The target is an endopeptidase from Cloacibacillus; the sequence shown may be one domain of it. The binder is a minibinder of 85 residues.

Target sequence: MKNNEEYRKEIAEKNRQRREEEINDLRAVLSSVSGRRFIWRLLERGGVFRSSFNAESDSYTAFNEGRRNLGLLVLNDILEADLDAFTLMQEEAKVQADLAKQEKS
Starting binder, the first lead: NKKKLTPEQEEGILIVLANKYAKLERVLEELAESDDEDEKEELEIEKREIIRNIENILRFLRKNASPEIVELGEDGYEEVLASAN

In silico complex, binder last:
Amino acid sequence: MKNNEEYRKEIAEKNRQRREEEINDLRAVLSSVSGRRFIWRLLERGGVFRSSFNAESDSYTAFNEGRRNLGLLVLNDILEADLDAFTLMQEEAKVQADLAKQEKS
Amino acid sequence: NKKKLTPEQEEGILIVLANKYAKLERVLEELAESDDEDEKEELEIEKREIIRNIENILRFLRKNASPEIVELGEDGYEEVLASAN
Repeated sequence: MKNNEEYRKEIAEKNRQRREEEINDLRAVLSSVSGRRFIWRLLERGGVFRSSFNAESDSYTAFNEGRRNLGLLVLNDILEADLDAFTLMQEEAKVQADLAKQEKS
Repeated sequence: NKKKLTPEQEEGILIVLANKYAKLERVLEELAESDDEDEKEELEIEKREIIRNIENILRFLRKNASPEIVELGEDGYEEVLASAN
């Protein structure tokens, strides 16, 4: 009885420490422009922000649902780690899109 | 004008929030049922962390999202808190 409770408490503390390390690692990645650009690209390729549904086959829908779930886990972690970084990533992505339009003219 | 999230970004954030509401509800139910002080202590830590994250996200939405999205997020939070009582 007491040994099982002590064991469960130790597991919970270890999991909490592991989660804190994961979040701190993400904060470090998000602290640089290149880190933010990399993570944003993962979100885009994961389909988290897909504006239109282009499912023309059943395999497309199932594959994209799985990929989007992974992207949503990354988004969850960003929102826990650094909300200001998310705002910055969105601003940076918009600037890059605007620059791409200017270069084509 | 304030920076505005796209509808797709709003949806993604609402899905993340919904998952946190579900987790908060489970933690609150476990707290109500637990007689183990060590388990309660760990659940209280988890509860505080989830609430902090939810409130930070809602504050972010109030600054950056449409009023309809903010209302959806806040209504969901109120529902979870009410169900615990």

Nothing here is measured: the structures are computed, and so are the effects, each read from how a structure prediction model scores one interface against another.

Begin with E41D, a change in the binder's helix 2. In the starting design, E41 makes only marginal contact with the target's K9. How should the E41D variant be expected to rank against the current lead in binding the target?

Prediction: Level with the reference, so the starting design stays the lead. D41 has no lasting contact with the target. Both residues are acidic and the original contact is slight, so there is probably little to lose.

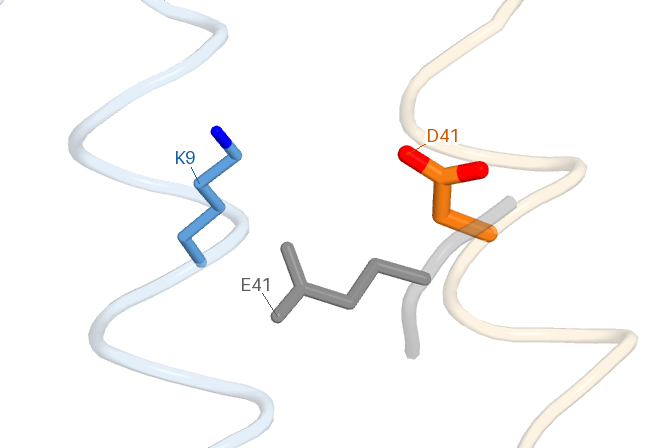
Close-up of E41D, with the old side chain in gray, the new one in orange and the target's K9 in blue. Here and below, any dashes link polar atoms that lie close in one sampled model; the discussion ignores those that don't recur across predictions.

Next comes V16L, in the binder's helix 1. V16 sits against L75, N76 and L79 of the target. Is the V16L variant predicted to hold on to the target more tightly?

Prediction: Seemingly not; its grip stays similar, and the lead is unchanged. L16 packs against L72, L75 and N76, but the whole pose shifts. The binder's K20 loses its hydrogen bond to N76 and its salt bridge with E80, and I13 leaves L79. In exchange, the binder's R52 forms a salt bridge with E80, while L5 and Q9 pack against F86. These gains and losses plausibly offset each other.

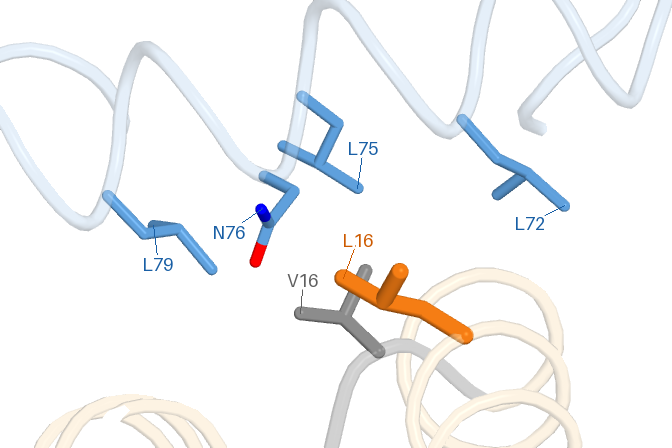
Close-up of V16L beside the target's L72, L75, N76 and L79.

Consider D38F, in the binder's helix 2. D38 has no steady contact with the target, while its neighbor D36, in the loop, lies close to the target's E5, an acid near an acid. Is D38F predicted to raise, lower, or preserve binding to the target?

Prediction: Raises it, by a wide margin, and D38F is carried forward as the current lead. F38 packs against the target's R8 and K9, and the close approach of D36 to E5 is gone. A likely reason is that a large nonpolar ring can cover the carbon chains of arginine and lysine, giving contact where the binder had none.

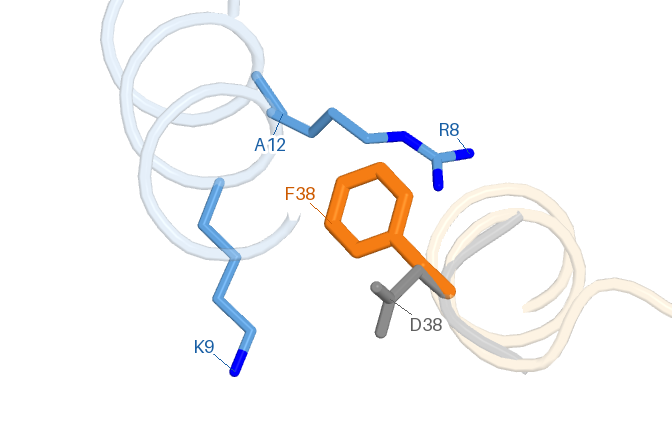
Close-up of D38F near the target's R8, K9 and A12, with the old binder laid onto the new pose.

Two changes now arrive together, L5F+Q9V. L5, in the loop before helix 1, only grazes the target's F86 and Q90. Q9, in helix 1, packs against F49 and hydrogen-bonds to Q90. Tell me plainly whether L5F+Q9V is predicted to help or harm the binder's binding.

Prediction: Helps, clearly though less dramatically than D38F, and the pair joins the current lead. F5 packs firmly against F86 and Q90. V9 gives up the hydrogen bond to Q90 but touches both F49 and F86. The gain probably comes from more nonpolar surface meeting the target's aromatic rings, though this variant cannot say how much each change contributes.

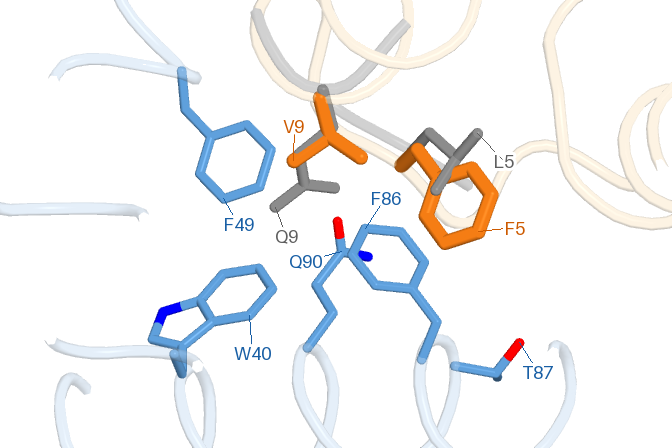
Close-up of L5F+Q9V around the target's W40, F49, F86, T87 and Q90.

F38W exchanges one aromatic residue for a larger one in the binder's helix 2. In the current lead, F38 packs against the target's R8 and K9. Is the predicted effect of F38W on affinity positive, negative, or null?

Prediction: Negative, so F38 stays. W38 keeps its contact with K9 but loses R8, and it packs against E5 while also hydrogen-bonding to it. The new hydrogen bond does not appear to make up for the loss. One inference is that a bulky, mostly nonpolar side chain gains little from lying beside an acid.

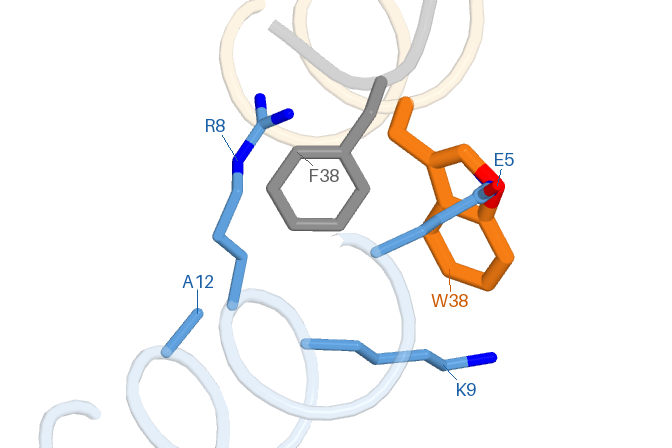
Close-up of F38W with the target's E5, R8, K9 and A12.

E8Q+F38Y again joins two changes. E8, in the binder's helix 1, packs against the target's F49 and, in the starting design, R50 as well; F38, in helix 2, packs against R8 and K9. How should the E8Q+F38Y variant be expected to rank against the current lead?

Prediction: Below the reference, and far below it, so neither change is kept. Q8 still packs against F49 but not R50. Y38 touches E5, R8 and K9, and its side chain hydrogen-bonds to the backbone of R8 and K9. The binder's N53 also gains a hydrogen bond to E80. On contacts alone this looks respectable, so they do not explain the size of the drop. Nor can the loss be divided between the two changes from this variant alone.

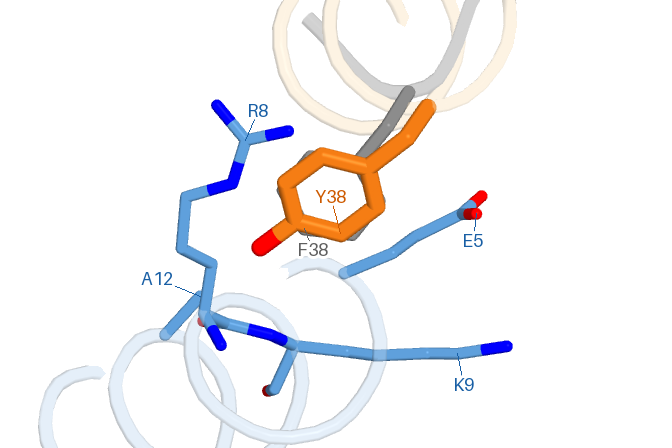
Close-up of F38Y with the target's E5, R8, K9 and A12.

F5A tests the binder's loop position 5 by itself. F5 packs against the target's F86 and Q90, and next to it the backbone of K4 hydrogen-bonds to Q90. Is the F5A variant predicted to hold on to the target more tightly?

Prediction: Seemingly not; its grip loosens, and F5 remains in the lead. A5 just brushes Q90, and the K4 backbone hydrogen bond disappears. A new salt bridge between the binder's K3 and the target's E91 does not appear to compensate. Alanine is probably too small to replace the ring's nonpolar contact with F86.

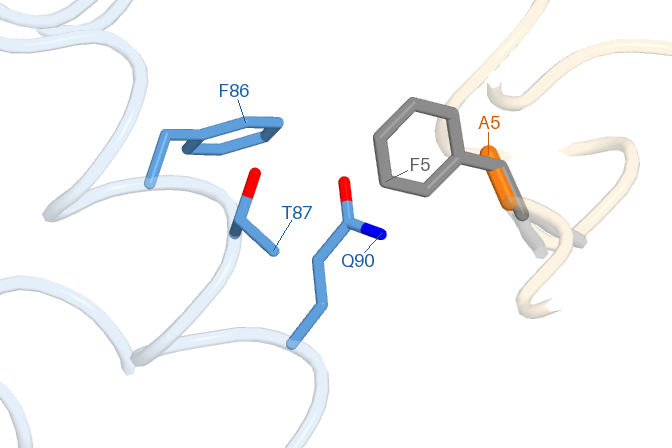
Close-up of F5A beside the target's F86, T87 and Q90.

Consider D36E, in the loop before the binder's helix 2. In the current lead, D36 forms a salt bridge with the target's R8. Is D36E predicted to raise, lower, or preserve binding to the target?

Prediction: Preserves it, and the lead keeps D36. E36 makes the same salt bridge with R8. The two acids carry the same charge and differ only in length, which seems to matter little here.

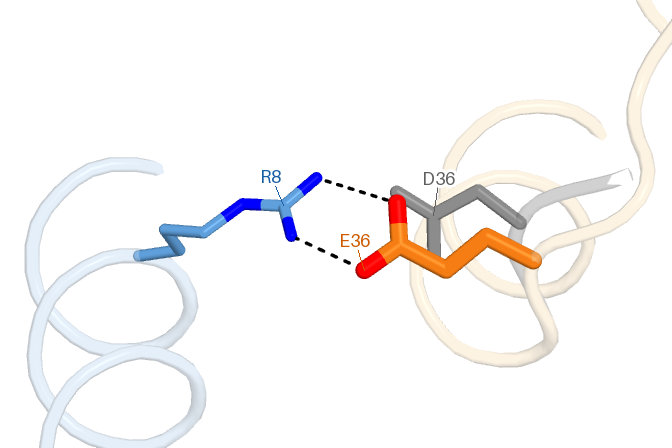
Close-up of D36E facing the target's R8.

N53V replaces a polar side chain in the binder's helix 2 with a nonpolar one of similar size. N53 packs against the target's E80. Tell me plainly whether N53V is predicted to help or harm the binder's binding.

Prediction: Harms, so N53 stays. V53 still packs against E80, and the binder's K20 now packs there too, so the list of contacts shows no obvious loss. The likelier trouble is polarity: valine offers a charged neighbor nothing but nonpolar surface.

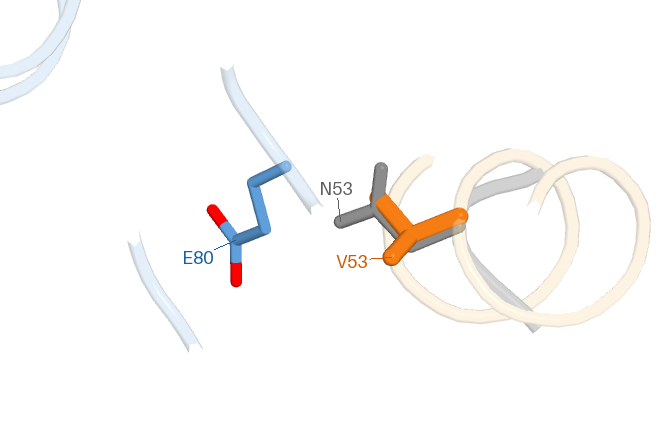
Close-up of N53V next to the target's E80.

V9I adds a little bulk in the binder's helix 1. V9 packs against the target's F49 and F86. Is the predicted effect of V9I on affinity positive, negative, or null?

Prediction: Null, and V9 stays in the lead. I9 holds on to F49 and F86 and reaches W40 as well. Both side chains are nonpolar and close in size, and the extra contact seems to add nothing that registers.

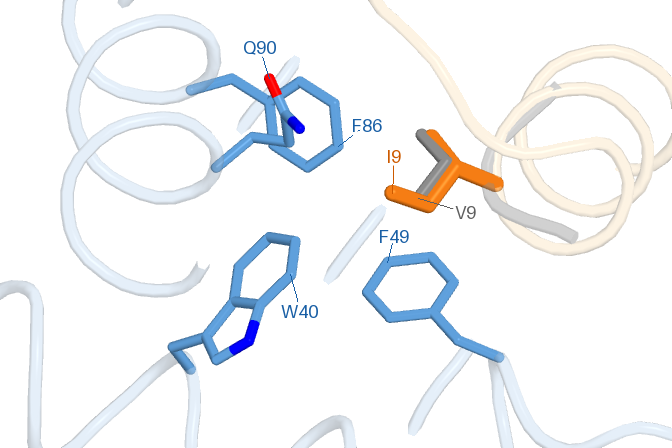
Close-up of V9I among the target's W40, F49, F86 and Q90.

F38Y now appears without a partner. As before, F38 in the binder's helix 2 packs against the target's R8 and K9. How should the F38Y variant be expected to rank against the current lead?

Prediction: Below the reference, again by a wide margin, so F38 is retained. Y38 abandons R8 and K9 for E5, and D36 comes close to E5 as well, setting two like charges near each other. The added hydroxyl makes the ring more polar, which may favor this move toward the acid. The result also shows that F38Y is enough for a large predicted loss without E8Q, whose own effect remains unknown.

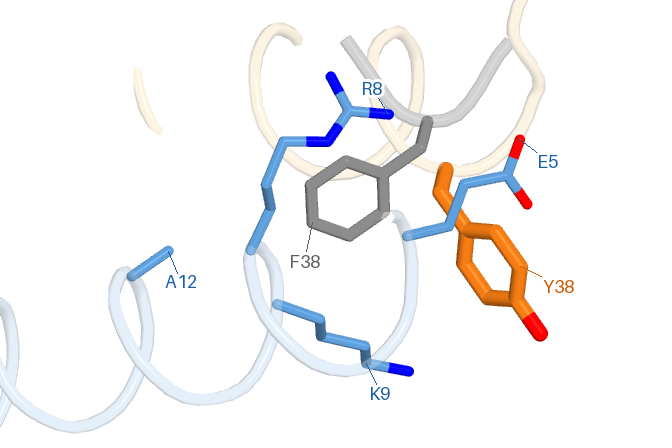
Close-up of F38Y, made alone, with the target's E5, R8, K9 and A12.

E11W+I45V touches both helices of the binder. E11, in helix 1, has no steady contact with the target in the current lead; I45, in helix 2, packs against R16. Is the E11W+I45V variant predicted to hold on to the target more tightly?

Prediction: Seemingly not; its grip loosens greatly, and both original residues stay. W11 finds no lasting contact, and V45 no longer packs against R16. Valine's smaller size may account for that lost contact, but one lost contact hardly explains so large a drop. With the changes made together, the blame cannot be assigned.

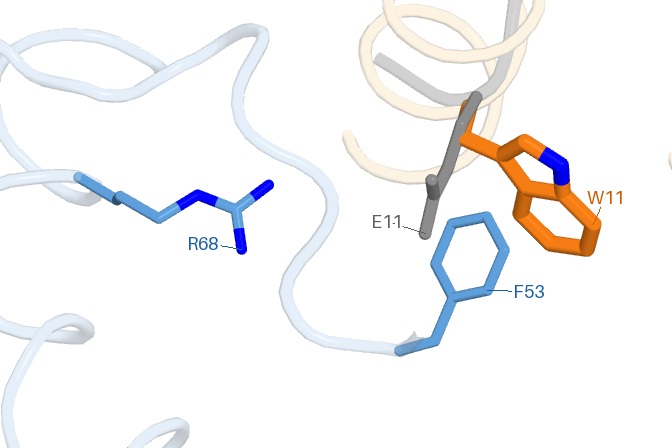
Close-up of E11W near the target's F53 and R68.

Consider E11D, a smaller change at the same helix 1 position of the binder. E11 still has no steady contact with the target. Is E11D predicted to raise, lower, or preserve binding to the target?

Prediction: Preserves it, leaving the lead as it is. D11 has no steady contact either. The negative charge is kept and no contact is given up, so a neutral result is unsurprising.

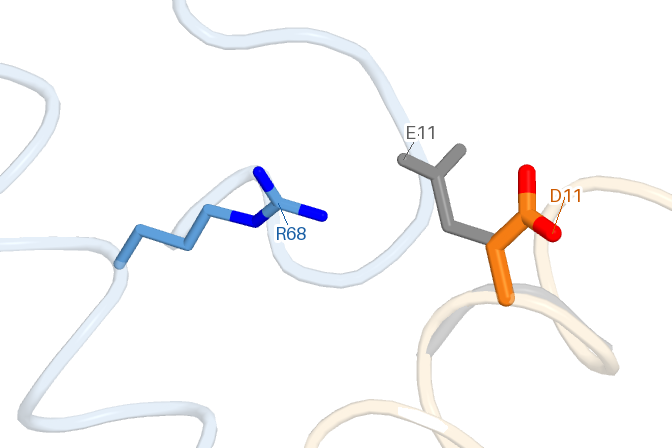
Close-up of E11D near the target's R68.

F38L keeps the binder's helix 2 position nonpolar but removes the aromatic ring. F38 packs against the target's R8 and K9. Tell me plainly whether F38L is predicted to help or harm the binder's binding.

Prediction: Harms, so F38 holds its place. L38 still packs against K9, but it loses R8 and touches E5 instead. Leucine's smaller, ringless side chain probably covers the two basic residues less well, and nonpolar contact with an acid is a poor substitute.

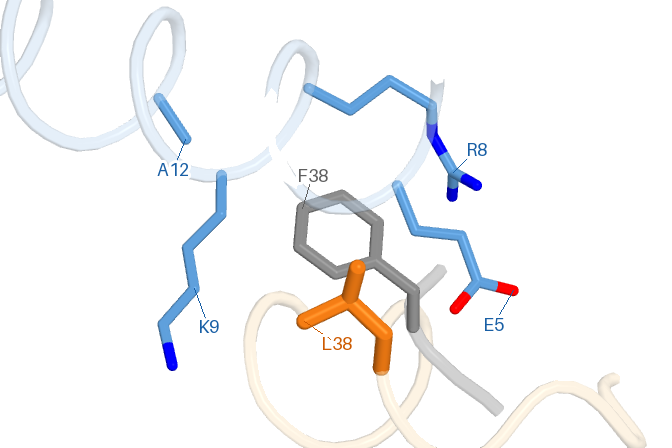
Close-up of F38L with the target's E5, R8, K9 and A12.

G12A adds a single methyl group in the binder's helix 1. G12 makes only faint contact with the target's V48, L72 and L75. Is the predicted effect of G12A on affinity positive, negative, or null?

Prediction: Positive, clearly so, and A12 enters the current lead alongside F5, V9 and F38. A12 packs against the target's F49. The methyl group probably supplies nonpolar contact that glycine, with no side chain, cannot.

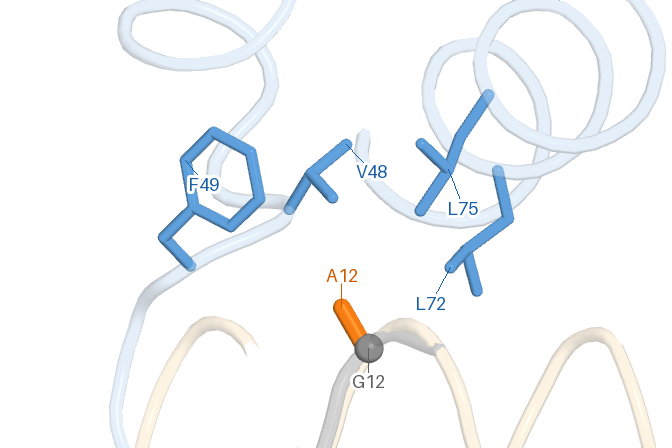
Close-up of G12A beside the target's V48, F49, L72 and L75.

K20Q removes a positive charge from the binder's helix 1. K20 hydrogen-bonds to the target's N76 and forms a salt bridge with E80. How should the K20Q variant be expected to rank against the current lead?

Prediction: Below the reference, so K20 stays. Q20 keeps the hydrogen bond to N76, but being uncharged it cannot form the salt bridge with E80. That loss is the likeliest reason for the decline. Elsewhere in the binder, F60 gains contact with L79 while I45 loses R16.

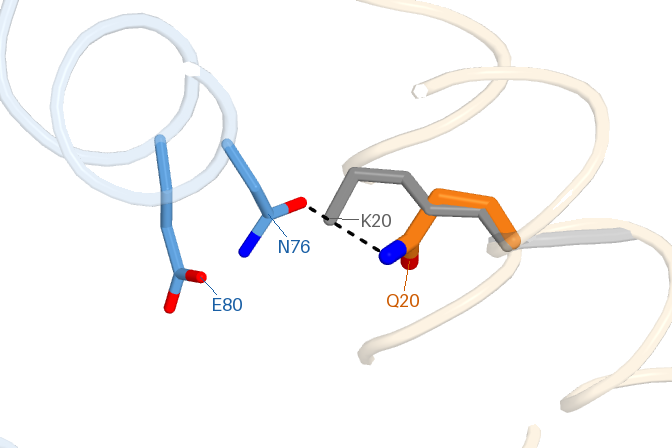
Close-up of K20Q with the target's N76 and E80.

E11N+A12G alters two adjacent positions in the binder's helix 1. In the current lead, E11 hydrogen-bonds to the target's S52 and A12 packs against F49. Is the E11N+A12G variant predicted to hold on to the target more tightly?

Prediction: Seemingly not; its grip loosens, and the lead stands. N11 only skims R68, and G12 returns to faint contact with V48, L72 and L75. The binder's V9 gains contact with Q90, without apparent benefit. Losing alanine's methyl group probably contributes, since the G12A variant was predicted to gain by adding it. The share due to E11N is not isolated.

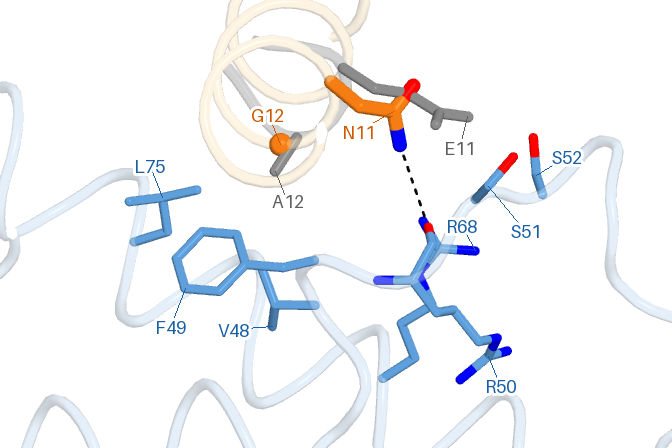
Close-up of E11N+A12G around the target's V48, F49, R50, S51, S52, R68 and L75.

The best design overall is therefore the starting binder carrying L5F, Q9V, G12A and D38F, and it is predicted to bind far better than the start.

Final binder: NKKKFTPEVEEAILIVLANKYAKLERVLEELAESDDEFEKEELEIEKREIIRNIENILRFLRKNASPEIVELGEDGYEEVLASAN

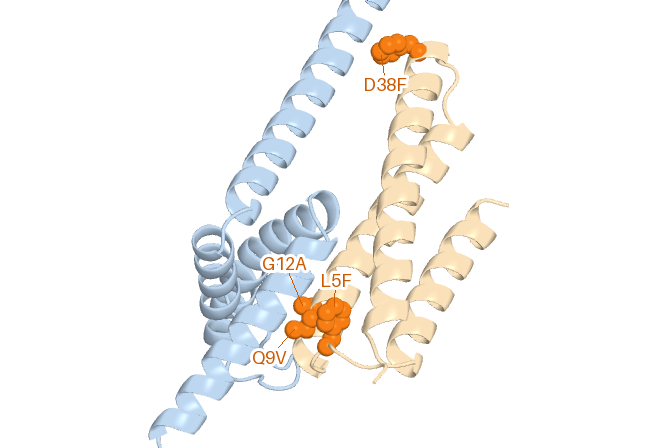
The whole final complex, with the target in pale blue, the binder in pale orange and the side chains that differ from the start as orange spheres.

What, then, does this target want from a binder? The predictions favor nonpolar side chains facing its nonpolar patches, with matched charges around them. At binder position 5, an aromatic ring against F86 and Q90 is favored over alanine; its advantage over the original leucine was seen only together with Q9V. Position 9 accepts valine or isoleucine against F49 and F86. Position 12 favors alanine over glycine, and nothing larger was tried. Position 16 accepts valine or leucine against the target's leucines.

Position 38 is the most exacting. Phenylalanine on R8 and K9 is favored over aspartate, tryptophan, tyrosine and leucine. Being aromatic or nonpolar is not enough, and all three of the other large side chains end up touching E5.

Charge matters where a partner is waiting. Position 20 favors lysine, which pairs with E80, although the V16L variant suggests that a shifted pose can find another partner for that acid. Position 36 accepts either acid opposite R8, and position 53 favors asparagine over valine beside E80. E42, which forms a salt bridge with R16, was never varied, so its importance is untested.

The predictions advise against shrinking the ring at position 5, removing the charge at position 20, or drawing nonpolar bulk or acids toward E5. Positions 11 and 45 call for caution: aspartate was tolerated at 11, but the losses with E11W+I45V and E11N+A12G came from joint changes, so single changes there would teach more.